# Side-chain preferences of a minibinder against a DjlA domain protein

The target was a co-chaperone DjlA N-terminal domain-containing protein from Pseudomonadaceae. Its site was largely helical, combining hydrophobic side chains with acidic ones, and faced a three-helix minibinder of 66 residues.

Target sequence: MLKTLKALFDRSEDDGRTPPGVEVAAAALLIEIGRADYESEAEEQKAIIEAIRLGSGLEDAELASLVAAAQESAKQSTSLYEFTTLINAQYSMNEKFALIEALWQVAAADGDIHKYEDHLIRRIAELLYVPHSDFIRAKLKVLGT

Starting binder sequence: SANEFNRLLAELITALKKRRPLSEIAETAYRLVQAIQRETGGDREKTKQMLAATLALLFRFARMRQ

Predicted starting complex, target first:
Amino acid sequence: MLKTLKALFDRSEDDGRTPPGVEVAAAALLIEIGRADYESEAEEQKAIIEAIRLGSGLEDAELASLVAAAQESAKQSTSLYEFTTLINAQYSMNEKFALIEALWQVAAADGDIHKYEDHLIRRIAELLYVPHSDFIRAKLKVLGT
Amino acid sequence: SANEFNRLLAELITALKKRRPLSEIAETAYRLVQAIQRETGGDREKTKQMLAATLALLFRFARMRQ
Repeated sequence: MLKTLKALFDRSEDDGRTPPGVEVAAAALLIEIGRADYESEAEEQKAIIEAIRLGSGLEDAELASLVAAAQESAKQSTSLYEFTTLINAQYSMNEKFALIEALWQVAAADGDIHKYEDHLIRRIAELLYVPHSDFIRAKLKVLGT
Repeated sequence: SANEFNRLLAELITALKKRRPLSEIAETAYRLVQAIQRETGGDREKTKQMLAATLALLFRFARMRQ
């Protein structure tokens, strides 16, 4: 679990601005659906890190620290219940529906949806209190094209 | 907004899964960084925190090598 990152998400929720932790919680669900047992190529990884450098303006030392922290955090386990709880506290039903659509898009990226992915998205929709009709509508919208 | 960040992350994951050209991966990642900056209002520390969290998730996704 991303315990260190979760603590950082909780720190800002009272300051009156949308905390970034909710967006990261939603991202964690996308990653759990999209995980595959494959390696990124070194050039893909390098392109992502360079895009971060260019877009953020971080100095080389700050960027290196950020990458090292990310590598360490990636070793931690993930809890779906913790992330869905954060999302429930902050997302409207429209935002939850958009998230379910994104989960189907990630699951369908290889052309096929496995039964595991279908089951997991259904479980996430249940934990987010998304009506079954909306779960089906999102699935059909993504797959019926 | 939250929808923009999640949409761009889904695009990046999809591009990685499909082995899209490096230029497309880089462009999507750059747009993702810009979306993070909009979400944090340009706050330097919140932006760094969200960038680190997002990169950690990407490392979990694909066993990204250094």

All structures and changes in binding were predicted by computation, and none was checked by measurement. Each step was compared with the baseline, the best design up to that point. Mutated positions belong to the binder, and their contact partners to the target.

## Contacts with the target's glutamates

For binding to the target, methionine 50 to arginine was predicted to be neutral. This helix 3 position exchanged packing against Val24 for packing against Glu23, without forming a salt bridge.

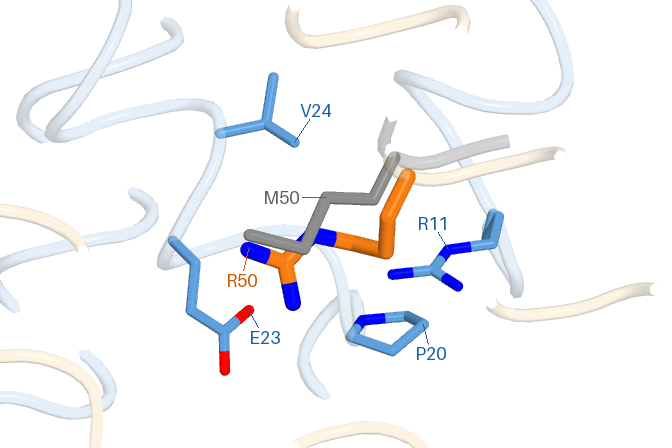
Methionine 50 (gray) to arginine (orange), with target Arg11, Pro20, Glu23 and Val24 in blue. The close-ups each come from a single predicted structure, whose polar contacts are dashed; a bond that most other predictions lack is treated as absent in the text.

For the arginine 19 to tyrosine variant, the computed strength of binding persisted. This loop residue still lay against Tyr38, but lost its salt bridge with Glu44 and hydrogen bond to the Glu39 backbone, suggesting that both were dispensable.

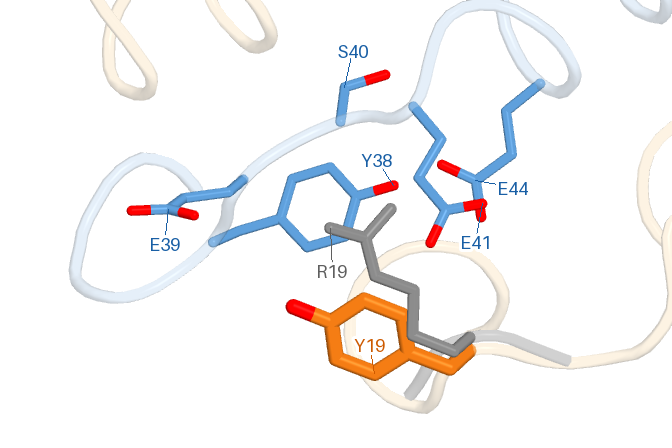
Arginine 19 to tyrosine, with target Tyr38, Glu39 and Glu44.

Carrying leucine 22 to tyrosine, the binder was expected to attach about as firmly. The ring kept this helix 2 position against Glu43 and Glu44, and its added hydrogen bond to Glu41 brought no evident advantage.

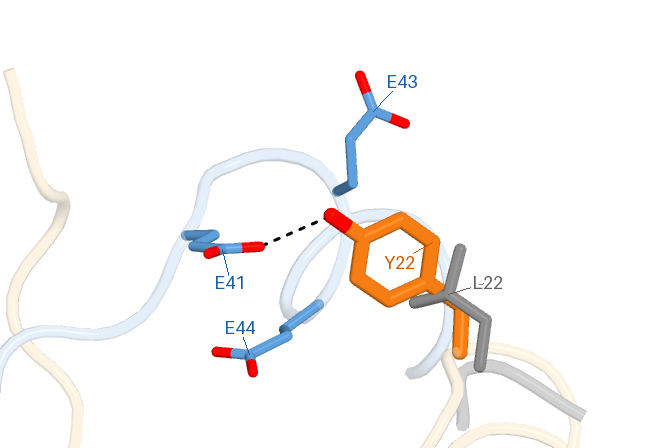
Leucine 22 to tyrosine, with target Glu41, Glu43 and Glu44.

## Helix 3 and its surroundings

Alanine 52 to methionine with glutamine 66 to valine was predicted to preserve affinity. Met52 in helix 3 reached beyond Leu66 to Thr4, Ala69 and Ala70, while the terminal valine gave up a hydrogen bond to Gln71. The effects may have cancelled, or both been small.

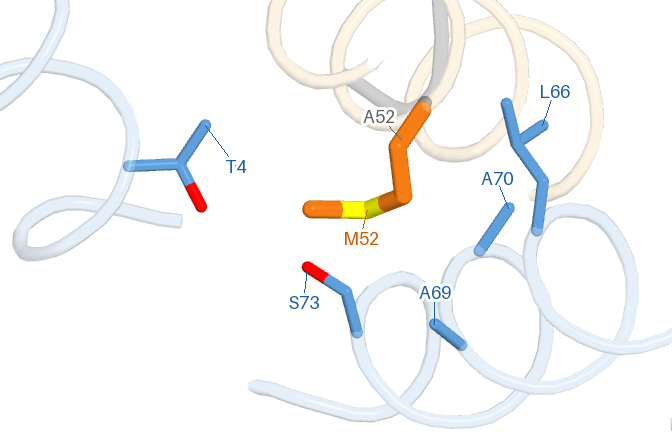
Alanine 52 to methionine, with target Thr4, Leu66, Ala69 and Ala70.

Alanine 35 to serine was neutral for modelled binding. Neither residue at this helix 2 position made lasting contact with the target.

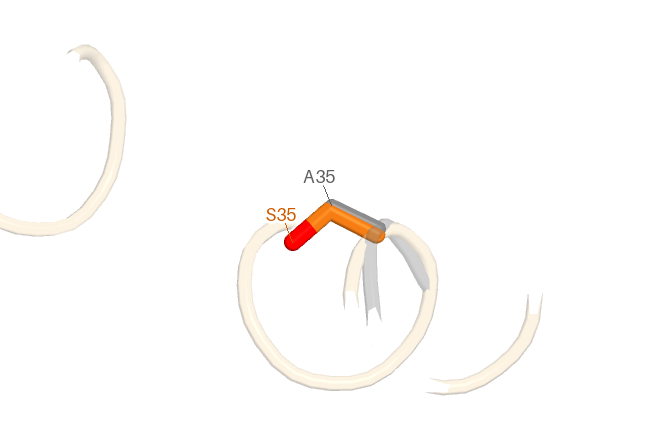
Alanine 35 to serine, with no target residue near enough to draw.

With leucine 58 to lysine, predicted binding weakened. The helix 3 leucine had only grazed Ile31 and Ile48; lysine rested against Ile48 and hydrogen-bonded to Ser40. That bond probably did not repay the cost of placing a charge beside a hydrophobic surface.

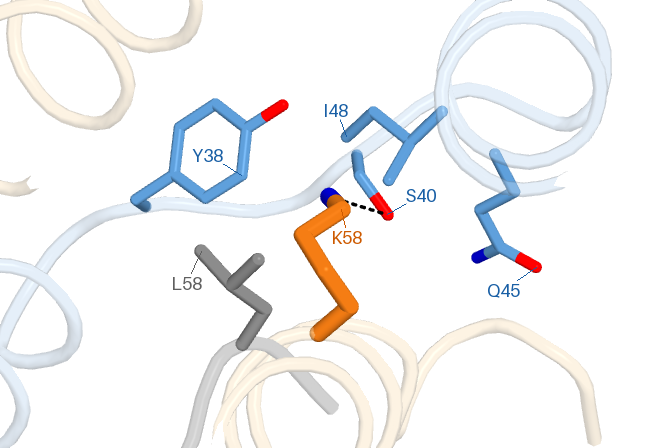
Leucine 58 to lysine, with target Ser40 and Ile48.

Carrying lysine 18 to asparagine and alanine 62 to methionine, the binder was expected to attach more firmly, and both mutations entered the baseline. Asn18 in helix 1 hydrogen-bonded to the backbone of Ala109, which lysine had scarcely reached. In helix 3, Ala62 had lain against Tyr38, whereas Met62 spread across Ser40, Glu44, Gln45 and Ile48. Either mutation could have supplied the gain.

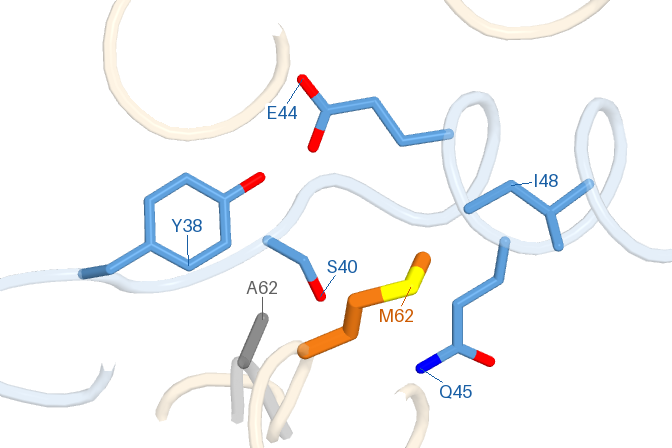
Alanine 62 to methionine, with target Tyr38, Ser40, Glu44, Gln45 and Ile48.

Against this new baseline, methionine 62 to asparagine was predicted to reduce affinity. Asparagine hydrogen-bonded to Ser40 but abandoned Glu44, Gln45 and Ile48, suggesting that polar bonds could not replace the longer side chain's packing.

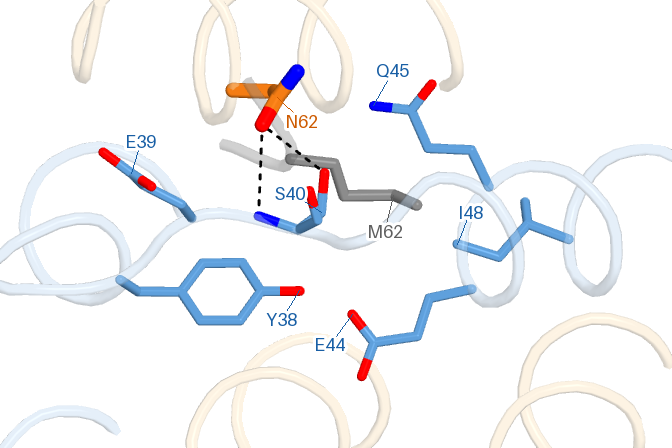
Methionine 62 to asparagine, with target Ser40, Glu44, Gln45 and Ile48.

## The packing faces of the three helices

Isoleucine 13 to methionine was beneficial for predicted binding and was carried forward. Both side chains met Leu30, Ile31 and Val106 from helix 1, so these contacts did not explain the gain; the flexible, unbranched methionine may simply have fitted better.

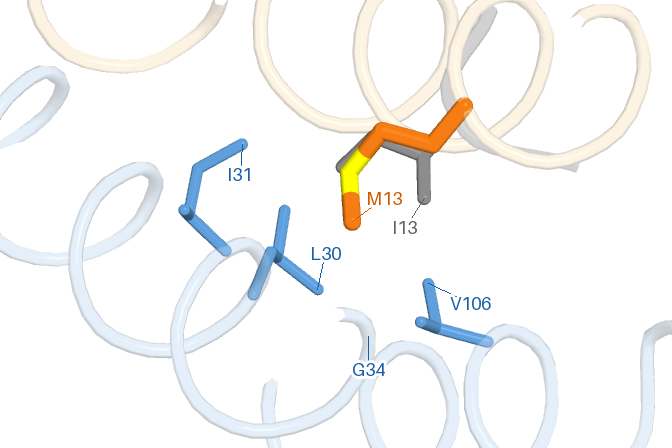
Isoleucine 13 to methionine, with target Leu30, Ile31 and Val106.

For the variant combining alanine 52 to isoleucine and arginine 63 to tyrosine, computed binding strength held. Ile52 added Ala69 and Ala70 to its Leu66 contact, and position 63, also in helix 3, traded a marginal contact with Tyr38 for packing against Glu41. The binder also shifted on the target. Again, a pair that enlarged residue 52 offered no net benefit.

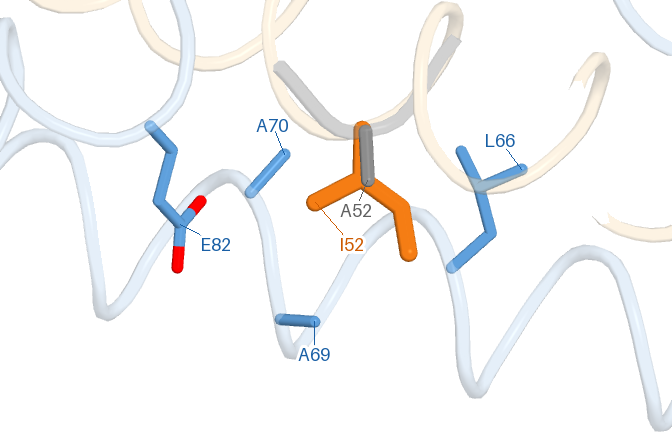
Alanine 52 to isoleucine, with the old binder overlaid on the new pose beside target Leu66, Ala69 and Ala70.

Carrying tyrosine 30 to histidine and glutamine 49 to glutamate, the binder was expected to attach far less firmly. Tyr30 in helix 2 had covered Leu54 and Gly55, whereas histidine only brushed Ala51 and Gly55. Position 49 in helix 3 remained peripheral. Lost aromatic packing was a plausible cause, although the added charge could have contributed.

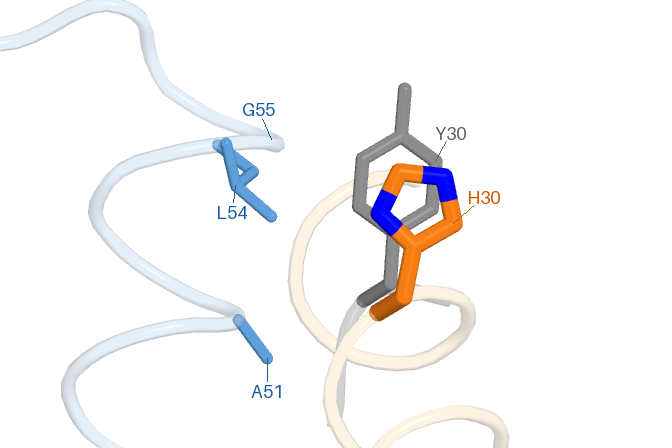
Tyrosine 30 to histidine, with target Ala51, Leu54 and Gly55.

## Contacts near the binder's termini

Asparagine 6 to valine was predicted to preserve affinity. This helix 1 position lost its hydrogen bonds to Glu23 and the Ala27 backbone but retained Leu30. New packing by binder Leu9 and Ala10 against that same target leucine may have compensated.

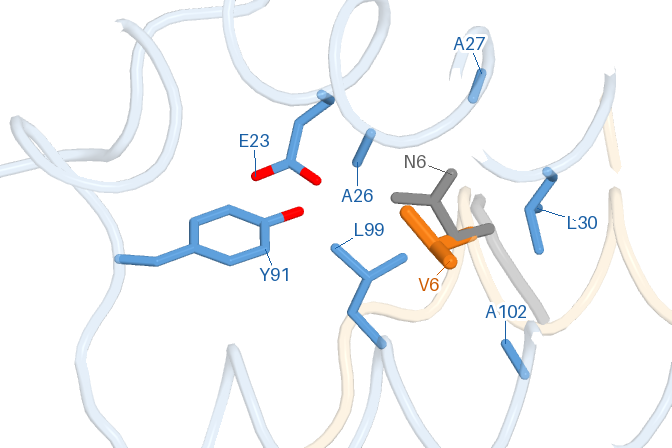
Asparagine 6 to valine, with target Glu23, Ala27 and Leu30.

Methionine 62 to valine was neutral for modelled binding. Valine touched Glu41 instead of Tyr38, Ser40, Gln45 and Ile48, and the binder shifted, bringing helix 1 against target Phe83 and Glu95. This rearrangement may explain why valine was tolerated where asparagine was not.

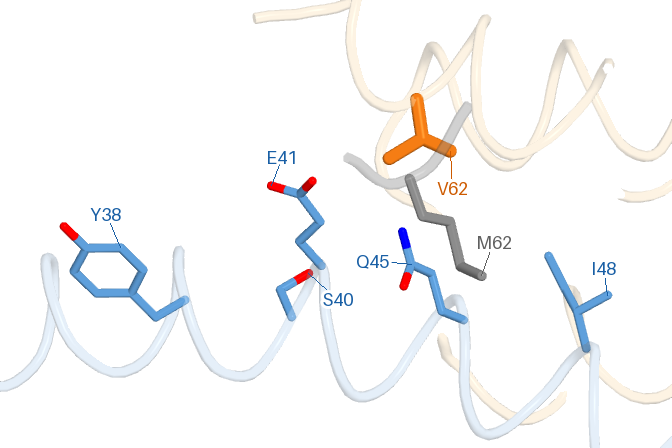
Methionine 62 to valine, with target Ser40, Glu41, Gln45 and Ile48.

For the asparagine 3 to leucine variant, predicted binding strength fell. This residue near the start of helix 1 left Glu23 for Glu95 and Ala98, an exchange that did not clearly account for the decline.

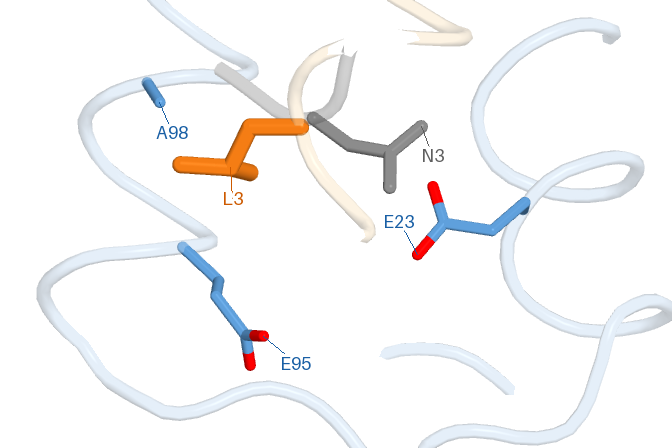
Asparagine 3 to leucine, with target Glu23, Glu95 and Ala98.

Carrying arginine 60 to glutamate, the binder was expected to attach more firmly, and this variant became the baseline. The helix 3 arginine had formed a salt bridge with Glu32 and hydrogen bonds to the Ala74 and Gln76 backbones, but lay near the positive Arg35. Glutamate hydrogen-bonded to Ser79 in a shifted pose, with binder Phe5 against target Phe83. Similar shifts had accompanied neutral steps, so the new bond or relief of charge repulsion may have made the difference.

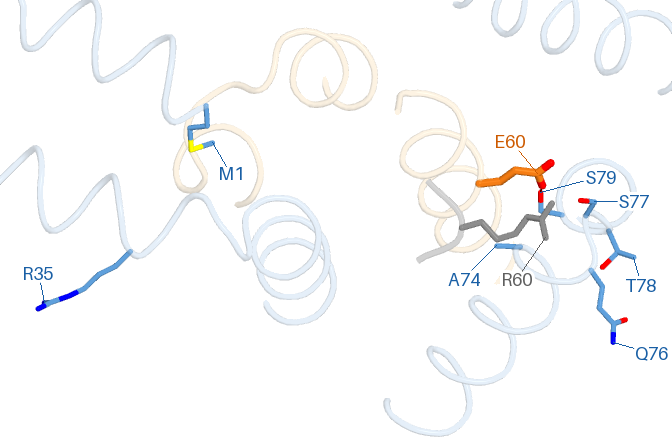
Arginine 60 to glutamate, with target Arg35, Ala74, Gln76 and Ser79.

## The target's Ile48 patch and outlying contacts

Alanine 29 to threonine with phenylalanine 61 to leucine was predicted to reduce affinity. Thr29 in helix 2 added Ala51 to its Ile48 contact, while position 61 in helix 3 exchanged Tyr116 for Leu120. A hydroxyl against a hydrophobic patch, the loss of an aromatic pairing, or the accompanying loss of contacts by binder Lys17 could have been responsible.

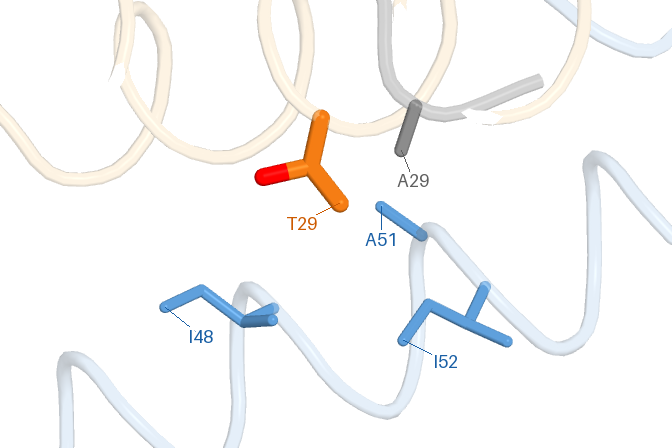
Alanine 29 to threonine, with target Ile48, Ala51 and Ile52.

Leucine 16 to lysine with glutamate 39 to tyrosine was strongly detrimental to predicted binding. Lys16 in helix 1 replaced packing against Glu44 and Ile48 with a salt bridge to Glu44. Tyr39 in helix 2 engaged Gln90 and Tyr91, which glutamate had hardly reached. Uncovering Ile48 may have outweighed these additions, but neither mutation was tested alone.

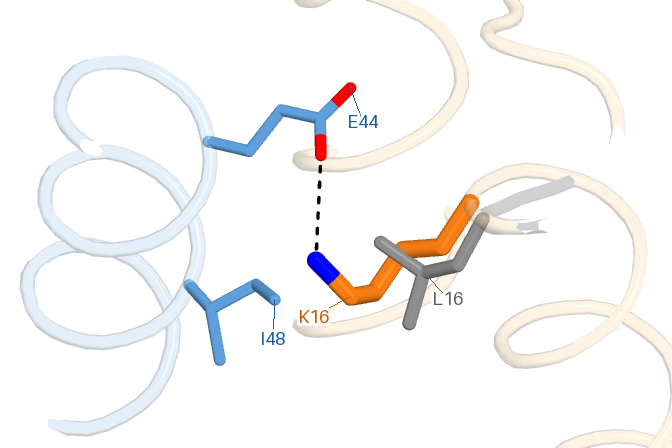
Leucine 16 to lysine, with target Glu44 and Ile48.

With alanine 10 to methionine and arginine 44 to asparagine, computed binding strength dropped sharply. Met10 in helix 1 extended beyond Ala102 to Gln105 and Val106, while position 44 in helix 3 lost its salt bridge with Glu62. Crowding, the lost charge pair, or both could explain the result.

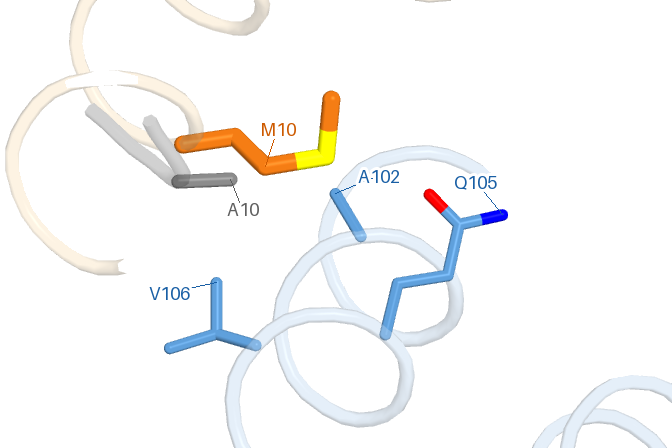
Alanine 10 to methionine, with target Ala102, Gln105 and Val106.

## The interface as a whole

The best design combined isoleucine 13 to methionine, lysine 18 to asparagine, arginine 60 to glutamate and alanine 62 to methionine. Its predicted binding was far better than that of the starting design, and its interface was modelled with confidence.

Final binder sequence: SANEFNRLLAELMTALKNRRPLSEIAETAYRLVQAIQRETGGDREKTKQMLAATLALLFEFMRMRQ

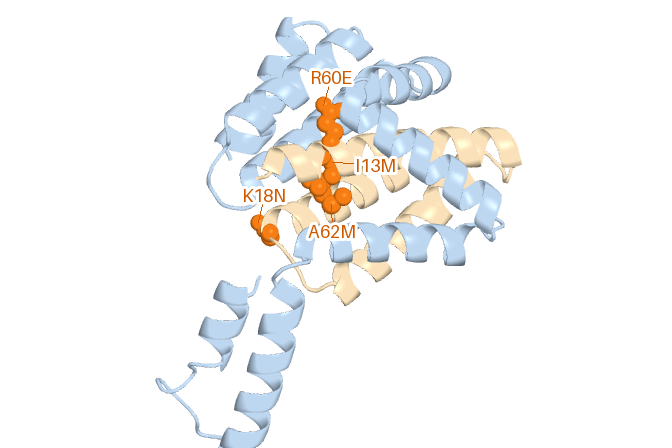
The final complex, with the target pale blue, the binder pale orange and side chains differing from the start as orange spheres.

The predictions favored a broad hydrophobic face supported by polar contacts. The clearest preferences were for a flexible methionine at binder position 13, against target Leu103 and Val106, and for glutamate over arginine at 60, beside target Ser79. Position 62 favored nonpolar methionine or valine over asparagine, while Asn18 was supported only jointly with Met62.

Less directly, paired mutations argued for retaining the binder's hydrophobic Leu16, aromatic Tyr30 and Phe61, small Ala10 and Ala29, and positive Arg44 opposite target Glu62. Binder positions 6, 19, 22, 35, 50 and 52 tolerated the substitutions tried. The predictions disfavored leucine at binder position 3 and variants that placed lysine beside target Ile48, even when it gained a hydrogen bond or salt bridge.